Designing a nanobody against LppE

The target was the probable lipoprotein LppE from Mycobacterium tuberculosis.

Target sequence: CGQAQTVPRKAARLTIDGVTHTTRPATCSQEHSYRTIDIRNHDSTVQAVVLLSGDRVIPQWVKIRNVDGFNGSFWHGGVGNARADRARNTYTVAGSAYGISSKKPNTVVSTDFNILAEC

Starting nanobody, numbered sequentially rather than by an antibody scheme: QLQLVETGGGLVKPGGSLRLSCVVSGFIFILQVLAWVRQAPGKELEWVSSIIIFLDTGYYEDSVKGRFTISTDNAKNTLYLQMSSLKPEDTAVYYCARISYRTGDFDYWGQGTQVTVSS

Backbone model:
Amino acid sequence: CGQAQTVPRKAARLTIDGVTHTTRPATCSQEHSYRTIDIRNHDSTVQAVVLLSGDRVIPQWVKIRNVDGFNGSFWHGGVGNARADRARNTYTVAGSAYGISSKKPNTVVSTDFNILAEC
Amino acid sequence: QLQLVETGGGLVKPGGSLRLSCVVSGFIFILQVLAWVRQAPGKELEWVSSIIIFLDTGYYEDSVKGRFTISTDNAKNTLYLQMSSLKPEDTAVYYCARISYRTGDFDYWGQGTQVTVSS
């Protein structure tokens, strides 16, 4: 039982507030119809959870931790917005999140995000 | 309707500890950014600490870092401020407030609870 893969999984890409980070491949998991996509880049983490409903991919939440000093989230039906798509094993989750920048911790900002990851 | 109710204030000697509570109702607690703001006699309002509840990520004004801890009990819709190593300059009315995702301003406030640090 050697390694079964013949094509390595691709790096994930995070674009937060227009700044793109290329990271190690995402770690993905599945619980029922929910797909979780976890990305780590140095001290930063991003988690996206999508609901797989037939052919639809419905983003449920996105947690952004410590990306260029920004912490924030999107929550389906709450604040922010997002859309998600899947092509084979590749996911795109994009939208806007609300949170706090470390430079001005007494207020809230809206920040655009784009997540590209292969599961 | 949004409602924030602070309790836990009182008189304490310098070096002492106190835990403030803020019970929140009328909105989805986990999606909020909540803050503690204080006003000392004759002074302007001063931001003390904020938390992004969904991320469990807290922020602190410089003069309270290492002495105050913001936290939540999500099952009880309650925000806390654990204060230790209290100093006379911490004497103030402490308010629980919500930071608006739309404006970044504090849009809902509690009635406040008095903290007095005196020999």

Every structure and change in binding described here came from prediction, not measurement.

1. The starting nanobody was the first reference. T57I replaced a CDR2 threonine that lay against target N71. The computed result was tighter binding, and the mutant became the reference. I57 met the same asparagine, so its larger, nonpolar side chain may simply have covered it better.

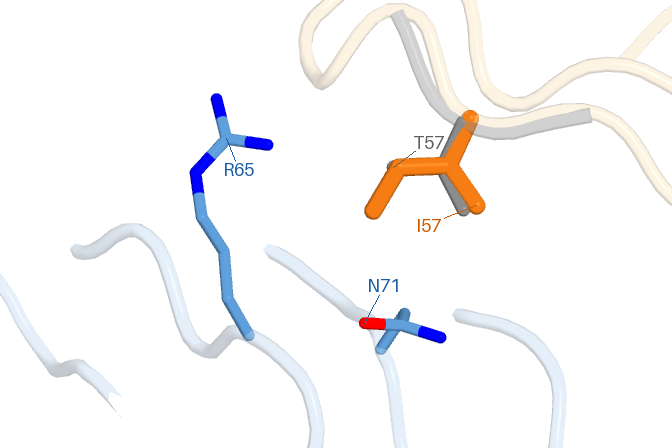
T57I beside target R65 and N71, with the old side chain gray, the new one orange and target residues blue. In every panel, a dashed line is a polar contact in that particular model; the text goes by what most predictions agree on, which may be fewer bonds.

2. F54L and L55W changed adjacent CDR2 residues. F54 had touched target W61, K63, S73 and W75, while L55 lay against target K63, R65, N71 and G72, with a backbone hydrogen bond to R65. Scoring suggested far poorer binding, and the reference stood. L54 lost target W61 and S73. W55 hydrogen-bonded to the backbone of target I64 and G72 but lost the R65 bond, perhaps because its bulk displaced the loop. Either substitution could have been responsible.

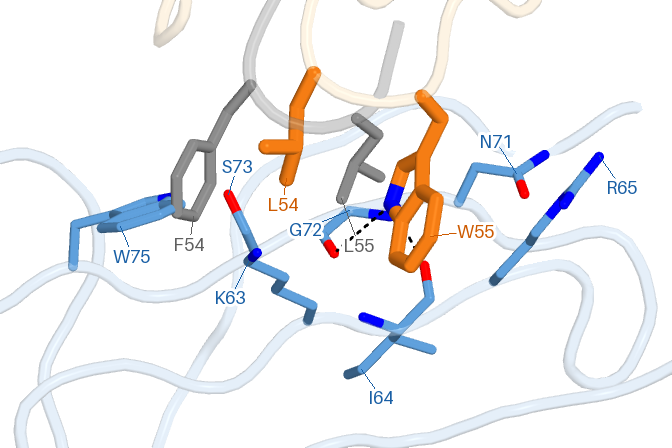
F54L and L55W with target K63, I64, R65, N71, G72, S73 and W75.

3. L31I altered a CDR1 contact with target W75, G78 and V79, and I99S a CDR3 contact with target T107 and V108. The mutant was expected to bind slightly more strongly and became the reference. I31 kept the same partners, whereas S99 kept only V108, and binder G104 lost its backbone hydrogen bond to target T107. These contacts did not explain the small gain.

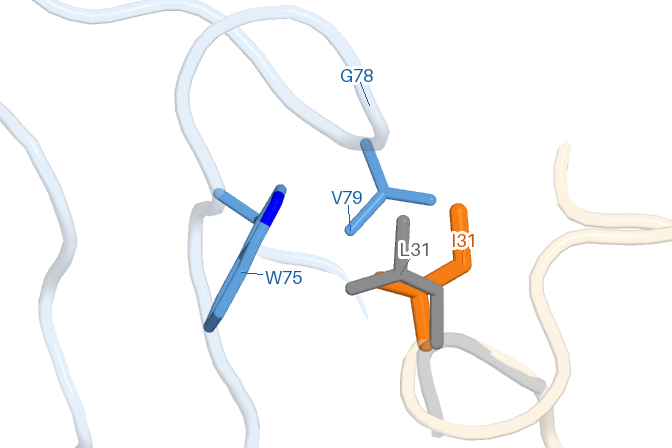
L31I beside target W75, G78 and V79.

4. L55N put a similarly sized amide in place of the leucine resting on target K63, R65, N71 and G72. Predicted binding trailed that of the reference, so leucine stayed. N55 kept the R65 backbone bond and added hydrogen bonds to the backbone of target I64 and G72, but packed only against G72. Burying a polar group strips away its water, and the new bonds probably could not repay both that cost and the lost packing.

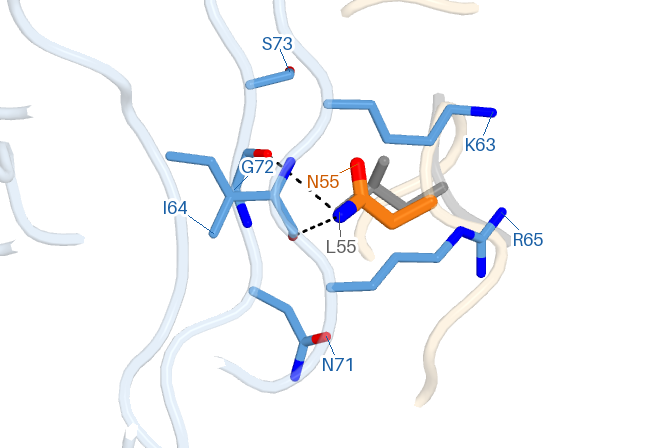
L55N among target K63, I64, R65, N71, G72 and S73.

5. D56E lengthened an acidic CDR2 residue that had no lasting target contact. It was modelled as roughly neutral for binding and was not kept. E56 also stayed clear of the target and carried the same charge, which probably explained the indifference.

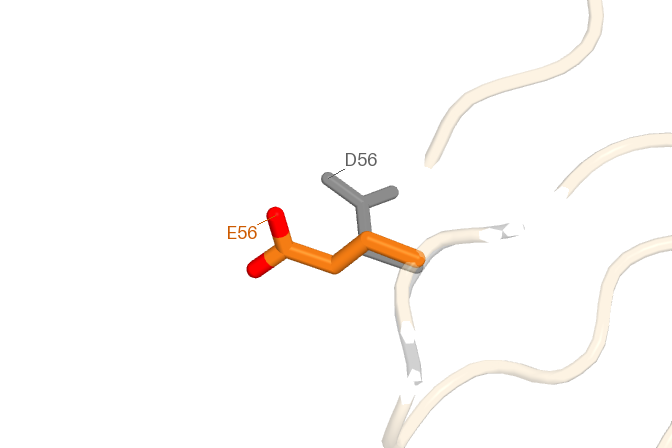
D56E, with no target residue near enough to be drawn.

6. I30N in CDR1 and D105K in CDR3 replaced residues that made no persistent contact with LppE. Predicted affinity stayed about level, and the reference was retained. N30 only grazed target W75, and K105 found no partner. Both positions seemed peripheral, although binder I31 lost contact with target G78 and V79.

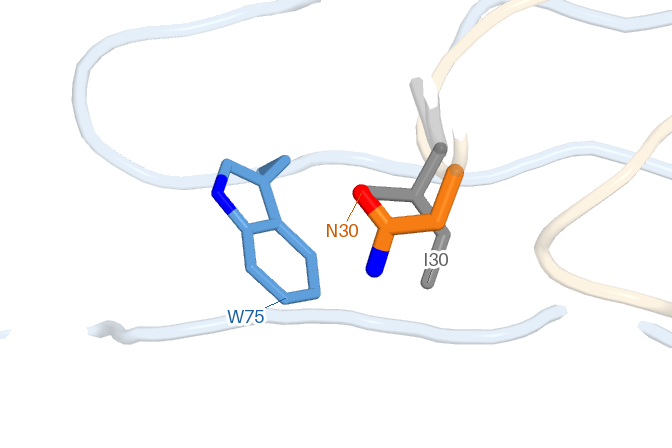
I30N near target W75.

7. Y101I removed a CDR3 ring that rested on target V79 and Y98. Computed binding was essentially unaltered, and tyrosine stayed. I101 reached the same partners, and both it and binder S100 formed backbone hydrogen bonds to target Y98. An aliphatic side chain could apparently stand in for the ring.

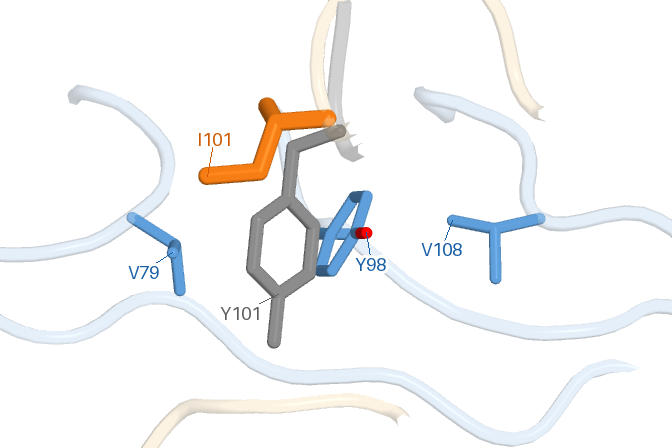
Y101I with target V79, Y98 and V108.

8. Y101M changed that same contact with target V79 and Y98, while G104I replaced a CDR3 glycine that brushed target V108. Scoring suggested little change in binding, so neither was adopted. M101 kept the tyrosine's partners, the backbone bonds to target Y98 reappeared, and I104 settled against target T107. Added contacts alone did not ensure a predicted gain.

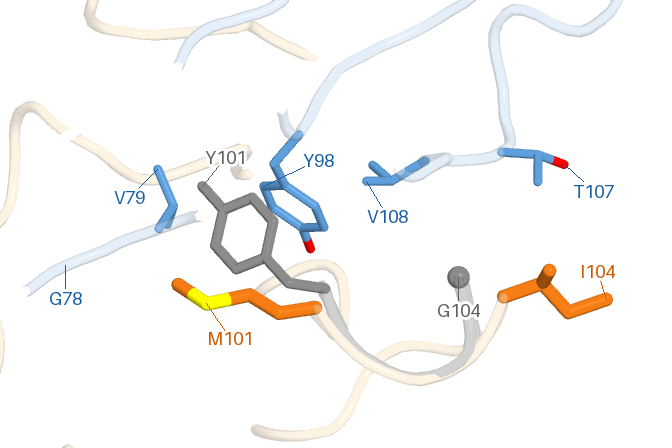
Y101M and G104I with target G78, V79, Y98, T107 and V108.

9. I57T reverted the isoleucine against target N71, and F106Y altered a CDR3 residue that skimmed target N106. Binding was expected to be on par with the reference, which remained. T57 touched target R65 and N71 only lightly, and Y106 stayed marginal. Mutant 1 would have suggested a loss, and the contacts did not show why none appeared.

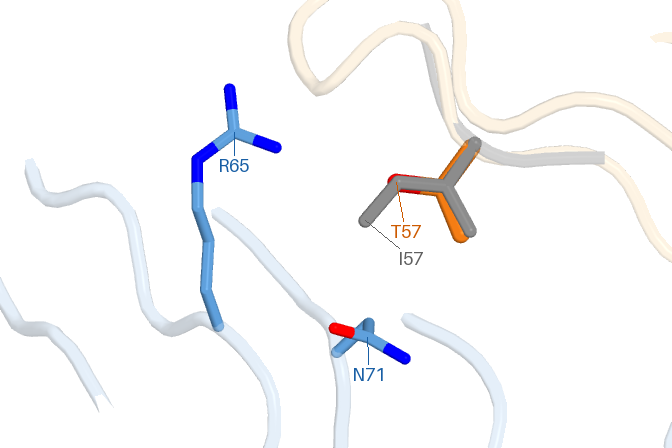
I57T beside target R65 and N71.

10. D56G removed a side chain with no steady partner, and S99I restored isoleucine where serine touched target V108. Modelled binding resembled that of the reference, and neither was kept. I99 retained V108 and made a backbone hydrogen bond to target Y98, while binder G104 regained its bond to target T107. Glycine's flexibility might have offset a gain, or both substitutions might have mattered little.

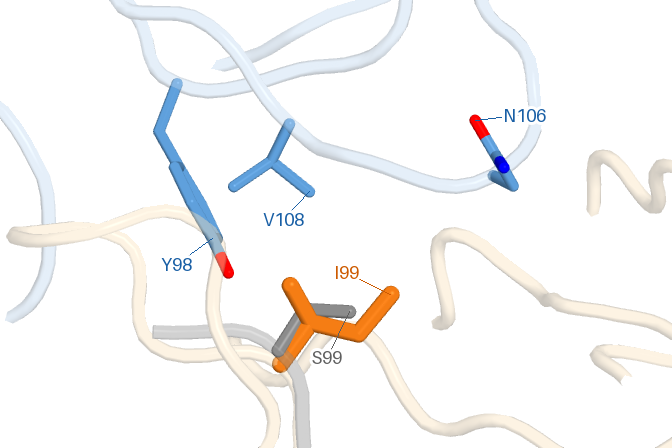
S99I with target Y98, N106 and V108.

11. S50M enlarged a CDR2 serine that scarcely reached target I100 and P105, and L55Y replaced the leucine against target K63, R65, N71 and G72. The pair was a large predicted downgrade and was discarded. M50 contacted target I100, N106 and T107. Like W55, Y55 hydrogen-bonded to the backbone of target I64 and G72 but lost the R65 bond, and binder F54 lost target W61 and S73. A large ring at 55 may have shifted the loop, though M50 could have contributed.

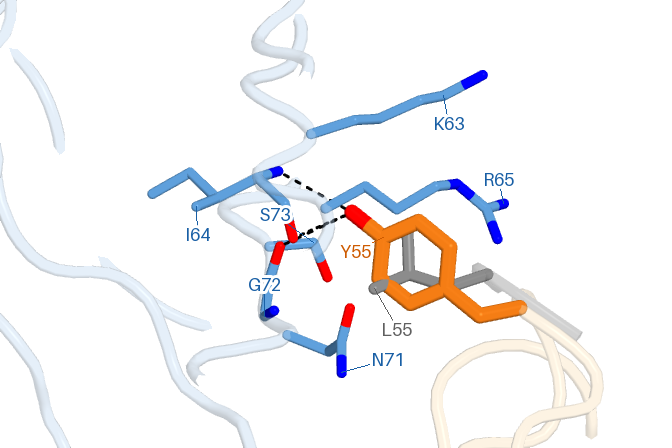
L55Y among target K63, I64, R65, N71, G72 and S73.

12. I31L reverted the residue against target W75, G78 and V79, and I57T the one against target N71. Predicted affinity sank below that of the reference, so both isoleucines stayed. L31 missed V79, and T57 only brushed target R65 and N71. Looser packing at both sites was a plausible cause, although mutant 9 had shown similar contact losses without a penalty.

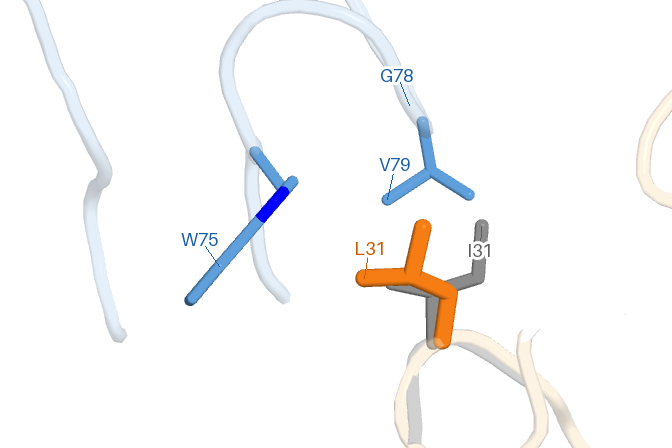
I31L beside target W75, G78 and V79.

13. I30N, at a position without lasting contact, was paired with F54D, which replaced the ring against target W61, K63, S73 and W75. Binding was computed to be tighter, and the mutant became the reference. D54 hydrogen-bonded to target S73 and W75 while still leaning on W75, which N30 grazed. A carboxylate can accept hydrogen bonds from a serine hydroxyl and an indole NH, which may have outweighed the lost ring packing. Neither substitution was tested alone, however.

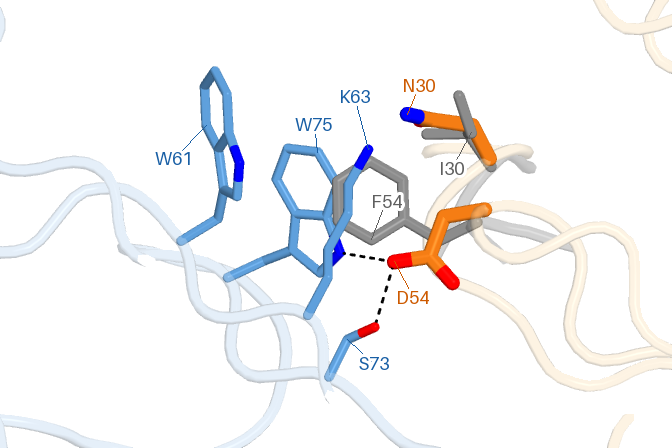
F54D and I30N with target W61, K63, S73 and W75.

14. In CDR1, I31V shortened the side chain on target W75, G78 and V79, and V33L enlarged the one on target V108. Scoring suggested poorer binding, and the reference stood. L33 additionally reached target G99 and I100, but V31 kept only W75, and binder Y101 also lost target V79. Uncovering that target loop may have been costly, or L33 may have crowded the interface.

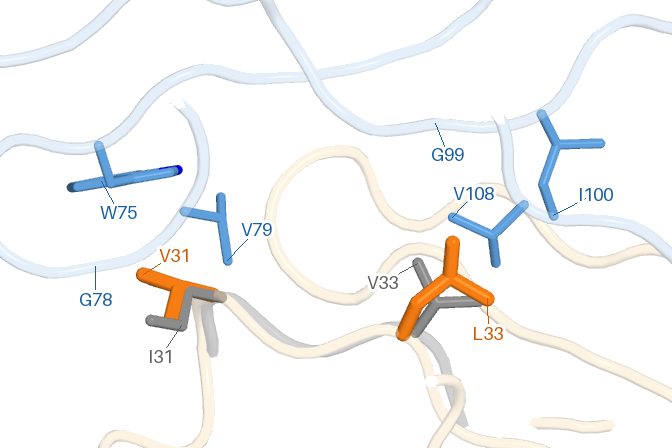
I31V and V33L with target W75, G78, V79, G99, I100 and V108.

15. S99I replaced the serine against target V108, and D105K reversed the charge of a residue with no steady contact. The mutant was expected to bind more weakly than the reference and was dropped. I99 met target T107 and V108, K105 brushed T107, and binder G104 regained its bond to T107. Each substitution had appeared in a neutral pair on an earlier reference, and the contacts did not explain this loss.

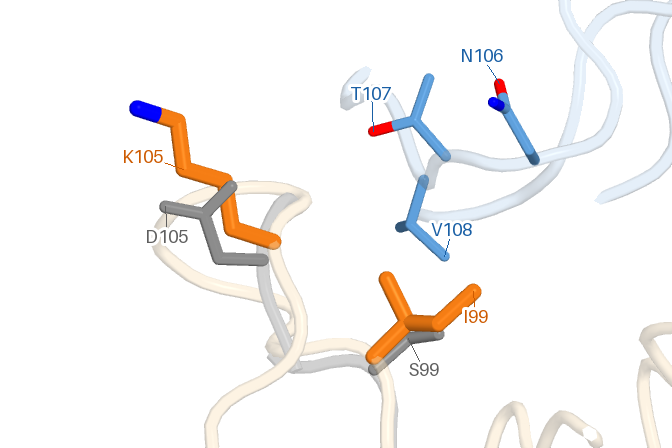
S99I and D105K with target N106, T107 and V108.

The best design overall was mutant 13, carrying I30N, L31I, F54D, T57I and I99S. It was predicted to bind far better than the starting nanobody, and its interface was modelled with confidence.

Final sequence: QLQLVETGGGLVKPGGSLRLSCVVSGFIFNIQVLAWVRQAPGKELEWVSSIIIDLDIGYYEDSVKGRFTISTDNAKNTLYLQMSSLKPEDTAVYYCARSSYRTGDFDYWGQGTQVTVSS

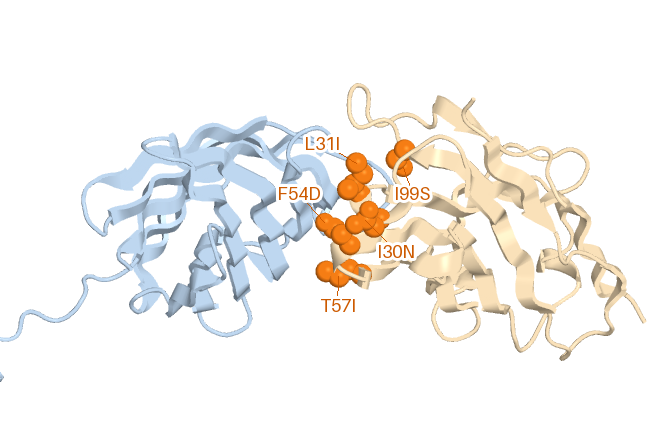
The final complex, with the target pale blue, the binder pale orange and side chains that differ from the start as orange spheres.

Against the target's strands, the predictions favored a CDR2 combining aliphatic packing with well-placed hydrogen bonds. They preferred leucine at binder position 55, against target K63, R65, N71 and G72, and isoleucine at 57, against target N71. Aspartate at 54, bonded to target S73 and W75, was favored alongside binder N30. Binder W47, I52 and Y59 added contacts across target N71, I100, P105 and N106 but were never varied.

Around target W75 and the loop residues G78, V79 and V108, the favored design had isoleucine at binder position 31, valine at 33 and serine at 99, although all three were varied only in pairs. Position 101 accepted aromatic or aliphatic side chains against target V79 and Y98. The predictions argued against asparagine at 55, against the pairs that put a large ring there, and against combining I31V with V33L or S99I with D105K.